The target is a DUF6233 domain-containing protein from an unclassified Streptomyces.

Target sequence: MAEISDLDKNRVVEQHLVWQLRQERGRIQELERQEAEDRRRAAVAREENAWRVEPKGTGHRDYAVLHRGGCTLGRRGGLIPRAQAVLALSEDYIRCCKICTPETGLKGNQ

Starting binder sequence: QSAEELFETFSYKAGALLMAGRFDEAEALVDEYEELLKDDPDFRFLLRIQRDIIRRAREQKRRAAQ

A model of the two together, with the target as the first chain:
Amino acid sequence: MAEISDLDKNRVVEQHLVWQLRQERGRIQELERQEAEDRRRAAVAREENAWRVEPKGTGHRDYAVLHRGGCTLGRRGGLIPRAQAVLALSEDYIRCCKICTPETGLKGNQ
Amino acid sequence: QSAEELFETFSYKAGALLMAGRFDEAEALVDEYEELLKDDPDFRFLLRIQRDIIRRAREQKRRAAQ
């Protein structure tokens, strides 16, 4: 009945540890996937709660167009929070995008 | 770090300063980012707009205090 050697015992332990490592690697991969999804969701939410100012004009940058943060027409614009977007509406050189109508999201709290 | 990312960082910091009424600090932040973005004419223009916005906010606060 002493058929299981110390070598065999340690090989069984090794097999169990390899199995545990694989389980943990799977858990890590799932957590990494979840964190990436959380980052994507946060980025979308940030854009949806912000506005974008797109510089316009030939070479001299004569005016800028205000867009909703998610508006694809303003892709080269800079992202700004609501407080600055509200103030921007008072500037003569700011124009509102006619497609995304950014001012409708700003008028409710004037 | 891209010009868009730098400007986004600037705009949220400046927004917080504006909400707190810290207008001198907000203008100093514009000065800092004008140097960081000096080689990008689009974002240089956007920073000039931001300075105008900060000055308008300061004036609105001053009039509301009268």

Every structure and binding effect described here was predicted by computer, and none was measured.

The first design, S to A at position 11, lost to the starting binder on predicted binding. In the binder's first helix, S11 had hydrogen-bonded to the backbone of target L79. Alanine kept the contacts with target I80 and Q84 but had no hydroxyl for that bond, which may explain the drop.

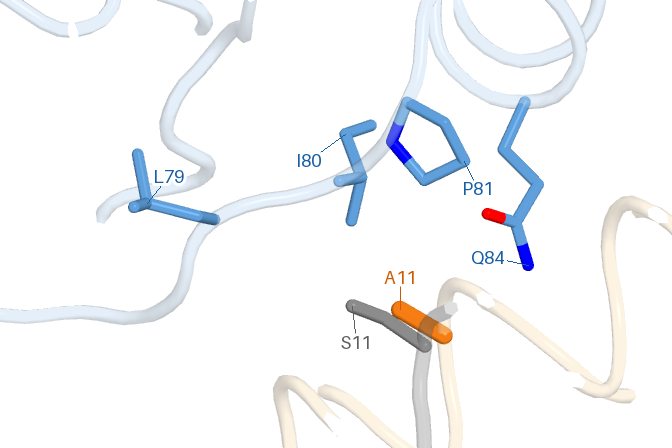
S to A at position 11 beside target L79, I80, P81 and Q84, with the old side chain gray, the new one orange and target residues blue. Throughout, dashed lines are the polar contacts of just the one model drawn; the text follows the consensus of the predictions, so the two can differ.

The next design changed A to G at position 57, in the third helix, and was predicted to bind more strongly than the starting binder. Both residues only grazed target L87. Elsewhere, binder M19 came to rest against target A83, so the benefit may have been indirect. With G57, this became the best design so far.

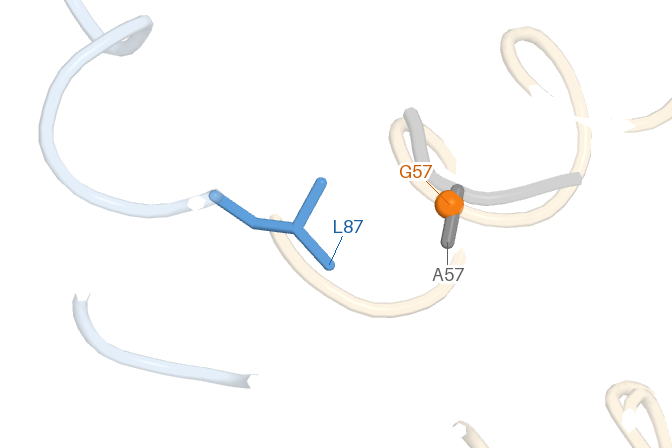
A to G at position 57, near target L87.

With A to L at position 14, predicted engagement of the target waned sharply. Neither residue made much contact with target Q84. Binder D52 and R55 gained contacts with target E91, but M19 left target A83 and Q50 lost its hydrogen bond to Q84. The bulkier leucine may have shifted how the helices sat.

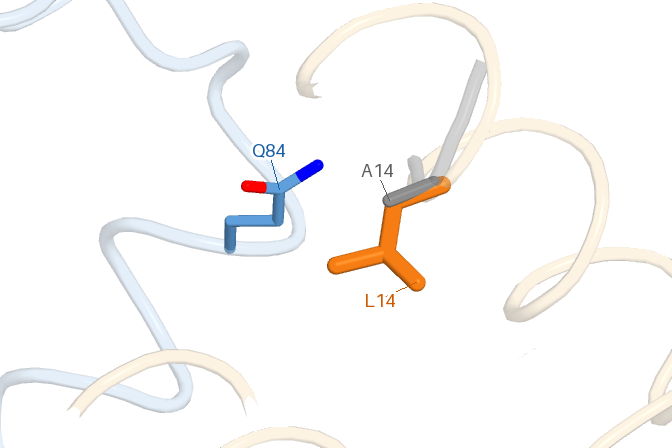
A to L at position 14, near target Q84.

After F to L at position 43, computed affinity fell far below the best design so far. F43 had only brushed target G78, and leucine made no lasting contact. So small a change hardly explains the loss, though the ring may have supported the binder's own fold.

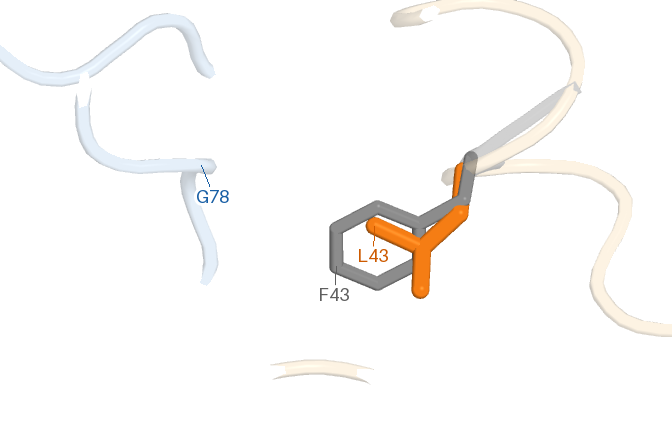
F to L at position 43, near target G78.

Pitting F to L at position 7 against the best design so far gave the latter a wide predicted advantage. F7 had lain against target G78 and I80, while the variant could not be placed reliably. Glycine leaves a strand's backbone exposed, and a flat ring probably covered it better.

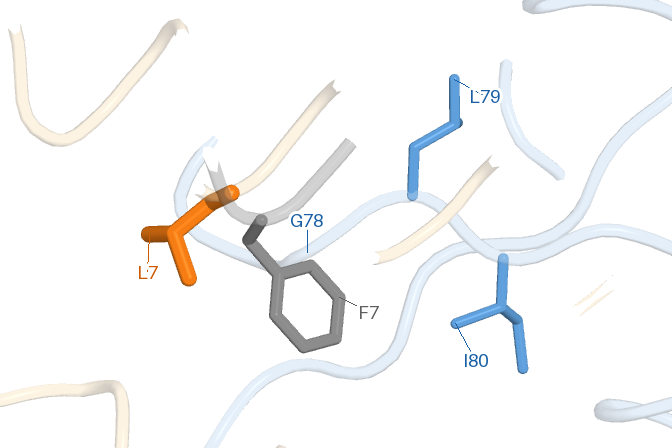
F to L at position 7, laid onto the earlier design's pose, with target G78, L79 and I80.

A design with F to V at position 45 was predicted to bind about as strongly as the best design so far. The ring had reached target P55, R61 and Y63, while valine touched only P55. Binder D42 lost touch with P55, but I49 picked up target V53, perhaps compensating. F45 stayed.

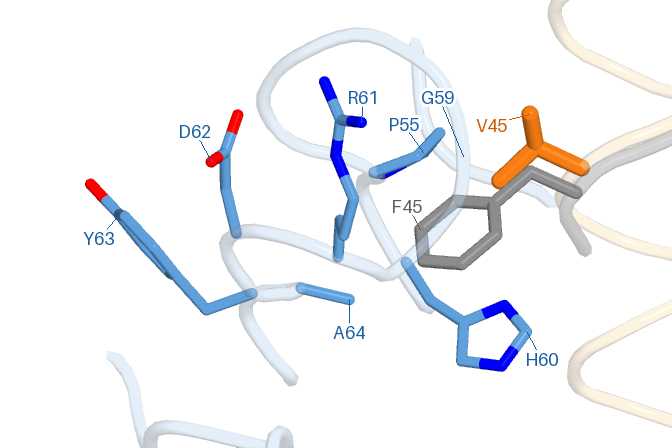
F to V at position 45, with target P55, R61 and Y63 among the surrounding residues.

Modelled engagement dropped steeply with Q to Y at position 50. Glutamine had hydrogen-bonded to target Q84, and the tyrosine variant found no convincing binding position. A rigid ring probably could not fit where the slender amide had.

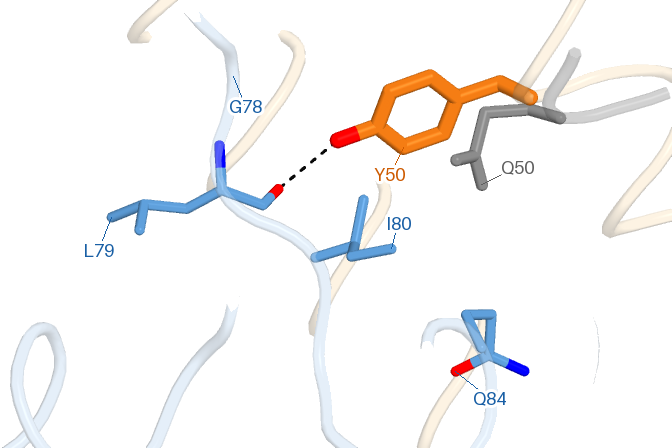
Q to Y at position 50, with target G78, L79, I80 and Q84.

S to A at position 11 returned, now alongside G57, and its computed affinity was roughly on par with the best design so far. Again the hydrogen bond to target L79 vanished while the I80 and Q84 contacts held. Taken together, the two alanine designs suggested that this bond was helpful but dispensable. S11 stayed.

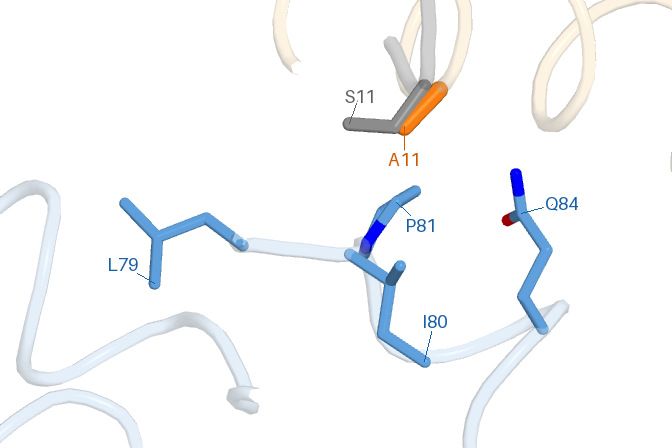
S to A at position 11, with target L79, I80, P81 and Q84.

For L to F at position 46, the predicted advantage went heavily to the best design so far. Leucine had nestled against V53 and P55 on a target strand. Phenylalanine is also hydrophobic, yet it left the docking uncertain, suggesting that shape mattered here too.

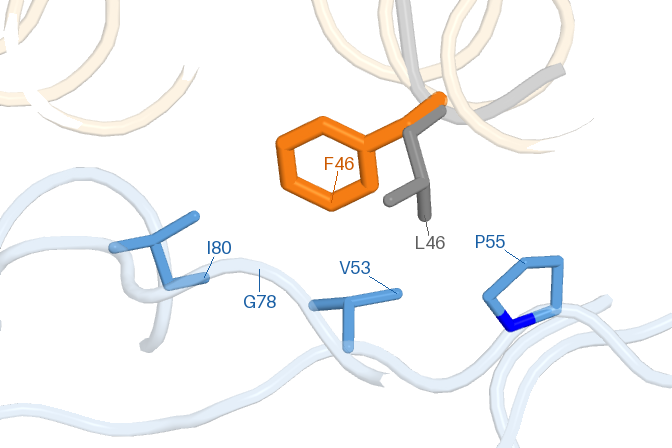
L to F at position 46, with target V53, P55, G78 and I80.

Next came F to E at position 45, predicted to bind far more weakly than the best design so far. No dependable complex emerged to replace the ring's contacts with target P55, R61 and Y63. Since valine had been tolerated, the likely problem was putting a charge against a largely nonpolar patch, even with R61 nearby.

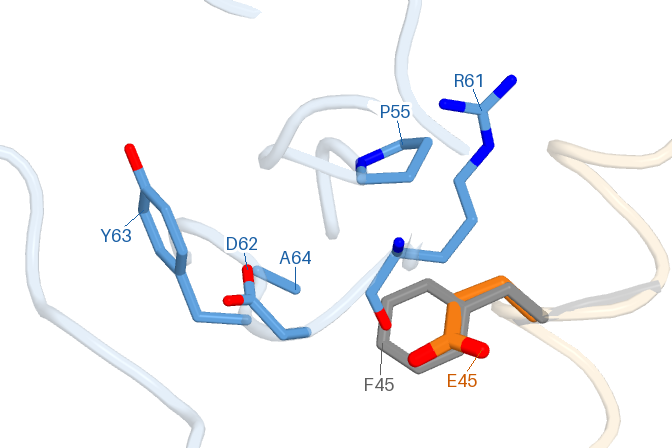
F to E at position 45, laid onto the earlier design's pose, with target P55, R61, Y63 and their neighbors.

Predicted engagement fell off badly with F to Q at position 7. Glutamine still touched target G78 and hydrogen-bonded to the L79 backbone, but let go of I80. Binder F43 gained target G77 and G78, and R44 paired with target D62, while D42 and L46 lost target P55 and F45 lost R61. The new polar contacts apparently could not replace the lost packing.

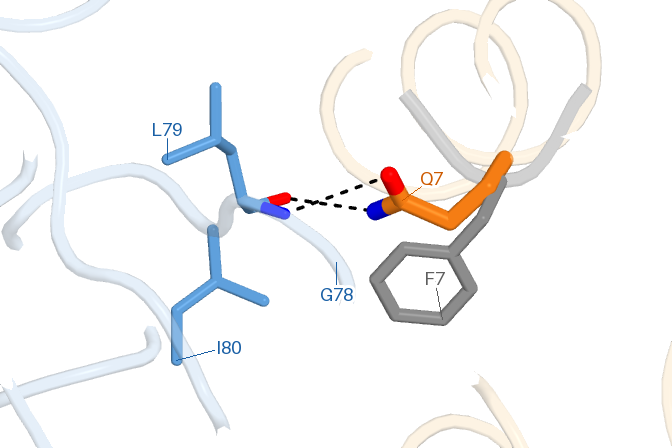
F to Q at position 7, with target G78, L79 and I80.

In silico, S to Y at position 11 left affinity far below the best design so far. Serine had sat snugly against target L79, I80 and Q84, and the variant had no trustworthy placement. Tyrosine has a hydroxyl too, but on a ring that was probably much too large.

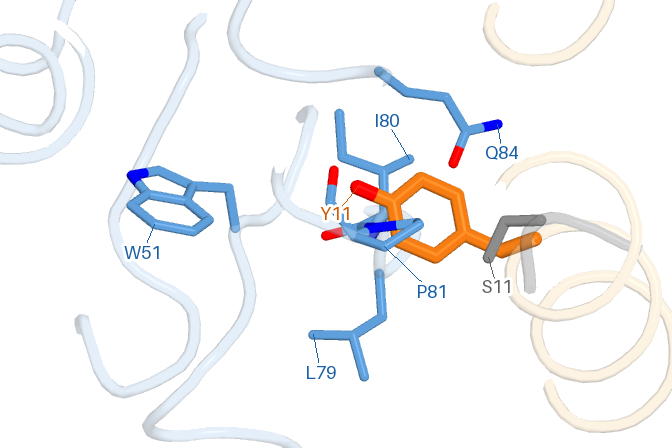
S to Y at position 11, laid onto the earlier design's pose, with target W51, L79, I80, P81 and Q84.

Y to F at position 12 beat the best design so far on predicted binding. Tyrosine had leaned on target R46 and P81, and phenylalanine kept both while adding L79. Shedding the hydroxyl plausibly let the ring settle against this greasy surface. F12 was carried forward with G57.

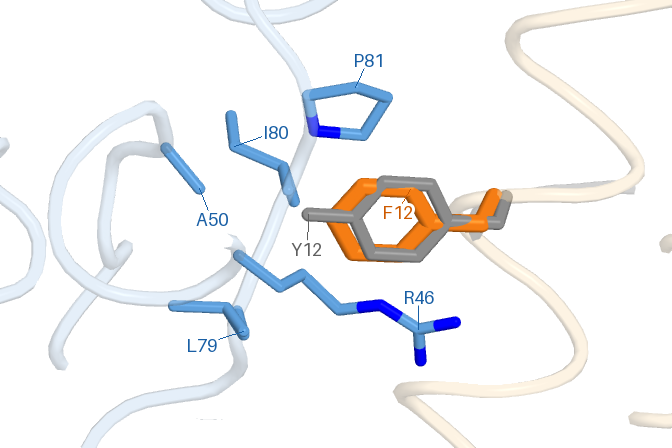
Y to F at position 12, with target R46, A50, L79, I80 and P81.

The design with L to R at position 46 was expected to bind much more weakly than the best design so far. Like phenylalanine, arginine gave no reliable complex. It is long and charged, probably a poor substitute for a compact hydrophobe against target V53 and P55.

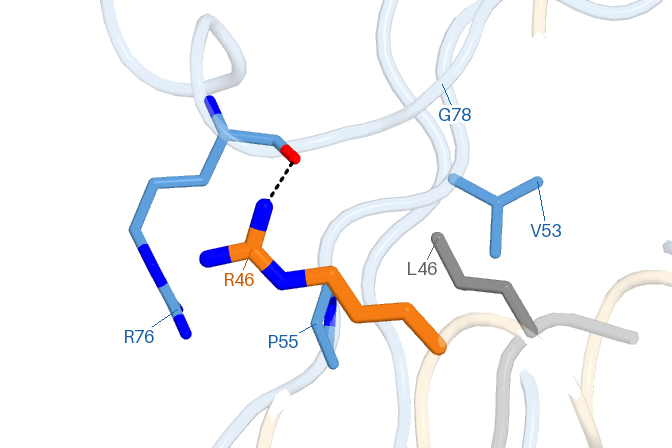
L to R at position 46, with target V53, P55, R76 and G78.

With S to M at position 11, modelled engagement weakened greatly. Methionine could not make serine's hydrogen bond to target L79, and the binder's placement became uncertain. Alanine had lacked that bond at much less cost, so size looked like the main constraint.

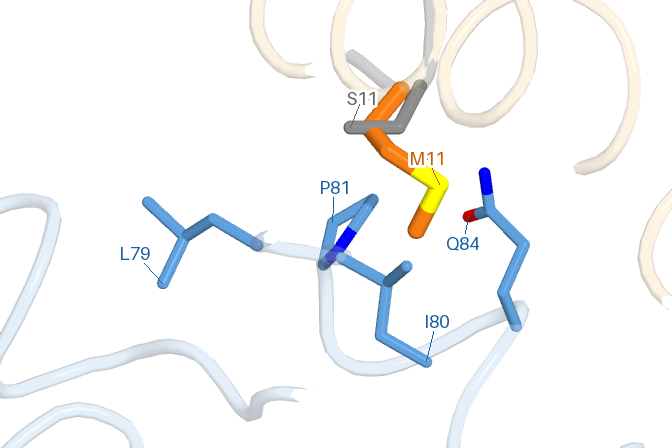
S to M at position 11, laid onto the earlier design's pose, with target L79, I80, P81 and Q84.

F to L at position 7 was retried with F12 present, and computed affinity again landed far below the best design so far. As before, no credible arrangement replaced the ring's fit on target G78 and I80. The added packing next door evidently could not make up for it.

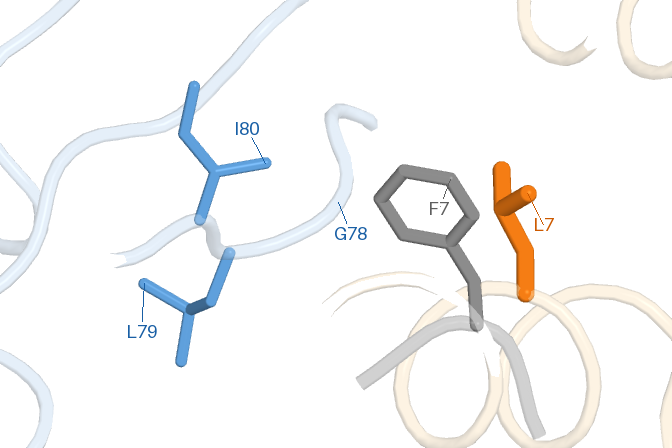
F to L at position 7, with target G78, L79 and I80.

E to R at position 4 together with I to L at position 53 outdid the best design so far on predicted binding. E4 had formed a salt bridge with target R52. Arginine put a like charge near R52 but hydrogen-bonded to the backbone of target R75, R76 and G77, a loop whose carbonyls could suit its donor groups. Binder E8 switched its salt bridge from target R46 to R52 and gained packing on G78 and a hydrogen bond to the L79 backbone.

L53 kept isoleucine's contacts with target Q84, L87 and A88 and added E91, while binder D52 no longer sat close to that residue's like charge. Neither mutation was tested alone, so the credit could not be divided. Both were carried forward.

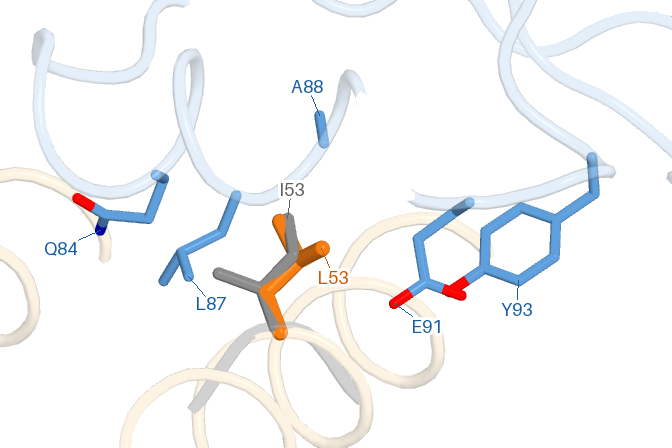
I to L at position 53, with target Q84, L87, A88, E91 and Y93.

Another design combined L to I at position 18 with R to K at position 56, and was predicted to bind more weakly than the best design so far. Position 18 touched target Q84 either way. Lysine kept the salt bridge to target E91 but traded arginine's packing on L87 and S90 for a hydrogen bond to S90. Binder F12 gained target I80, while E8 returned to target R46, giving up R52, G78 and L79. Either mutation could have been responsible, and neither was kept.

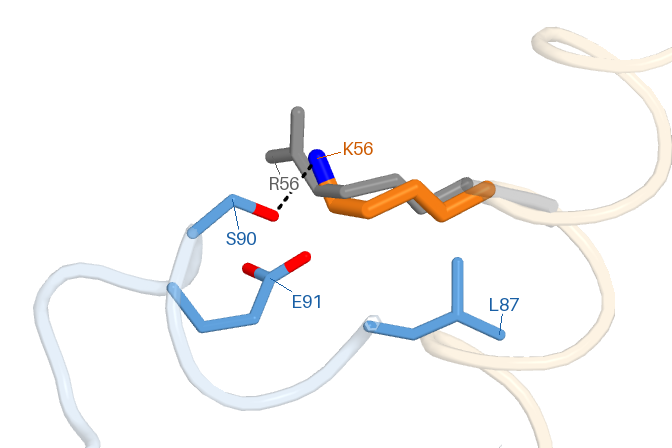
R to K at position 56, with target L87, S90 and E91.

The best design overall carried E to R at position 4, Y to F at position 12, I to L at position 53 and A to G at position 57. It was predicted to bind far better than the starting binder, with a confidently modelled interface.

Final binder sequence: QSARELFETFSFKAGALLMAGRFDEAEALVDEYEELLKDDPDFRFLLRIQRDLIRRGREQKRRAAQ

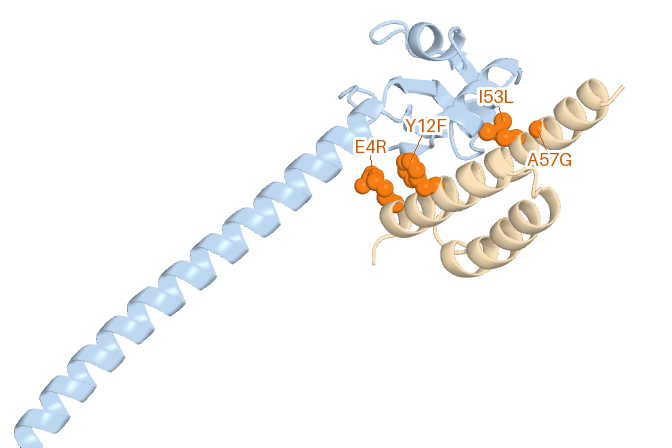
The whole final complex, with the target pale blue, the binder pale orange and side chains that differ from the start as orange spheres.

Against this target, the predictions favored a first helix fitted closely to target G78 through P81. That meant phenylalanine at binder position 7, a small residue at 11, preferably serine, and phenylalanine over tyrosine at 12. On the third helix, they favored leucine at 46 against target V53 and P55, a nonpolar residue at 45, and glutamine at 50 to meet target Q84. A14 and F43 were worth keeping despite little direct contact, and G57 helped for unclear reasons.

Around that core, the favored design had R4 reaching the target's R75 to G77 loop, E8 paired with target R52, L53 against the helix bearing Q84 and L87, and R56 paired with target E91, though none was tested individually. The predictions argued against bulk at 11, 14 and 50, charge at 45, a ring or arginine at 46, and leucine or glutamine at 7.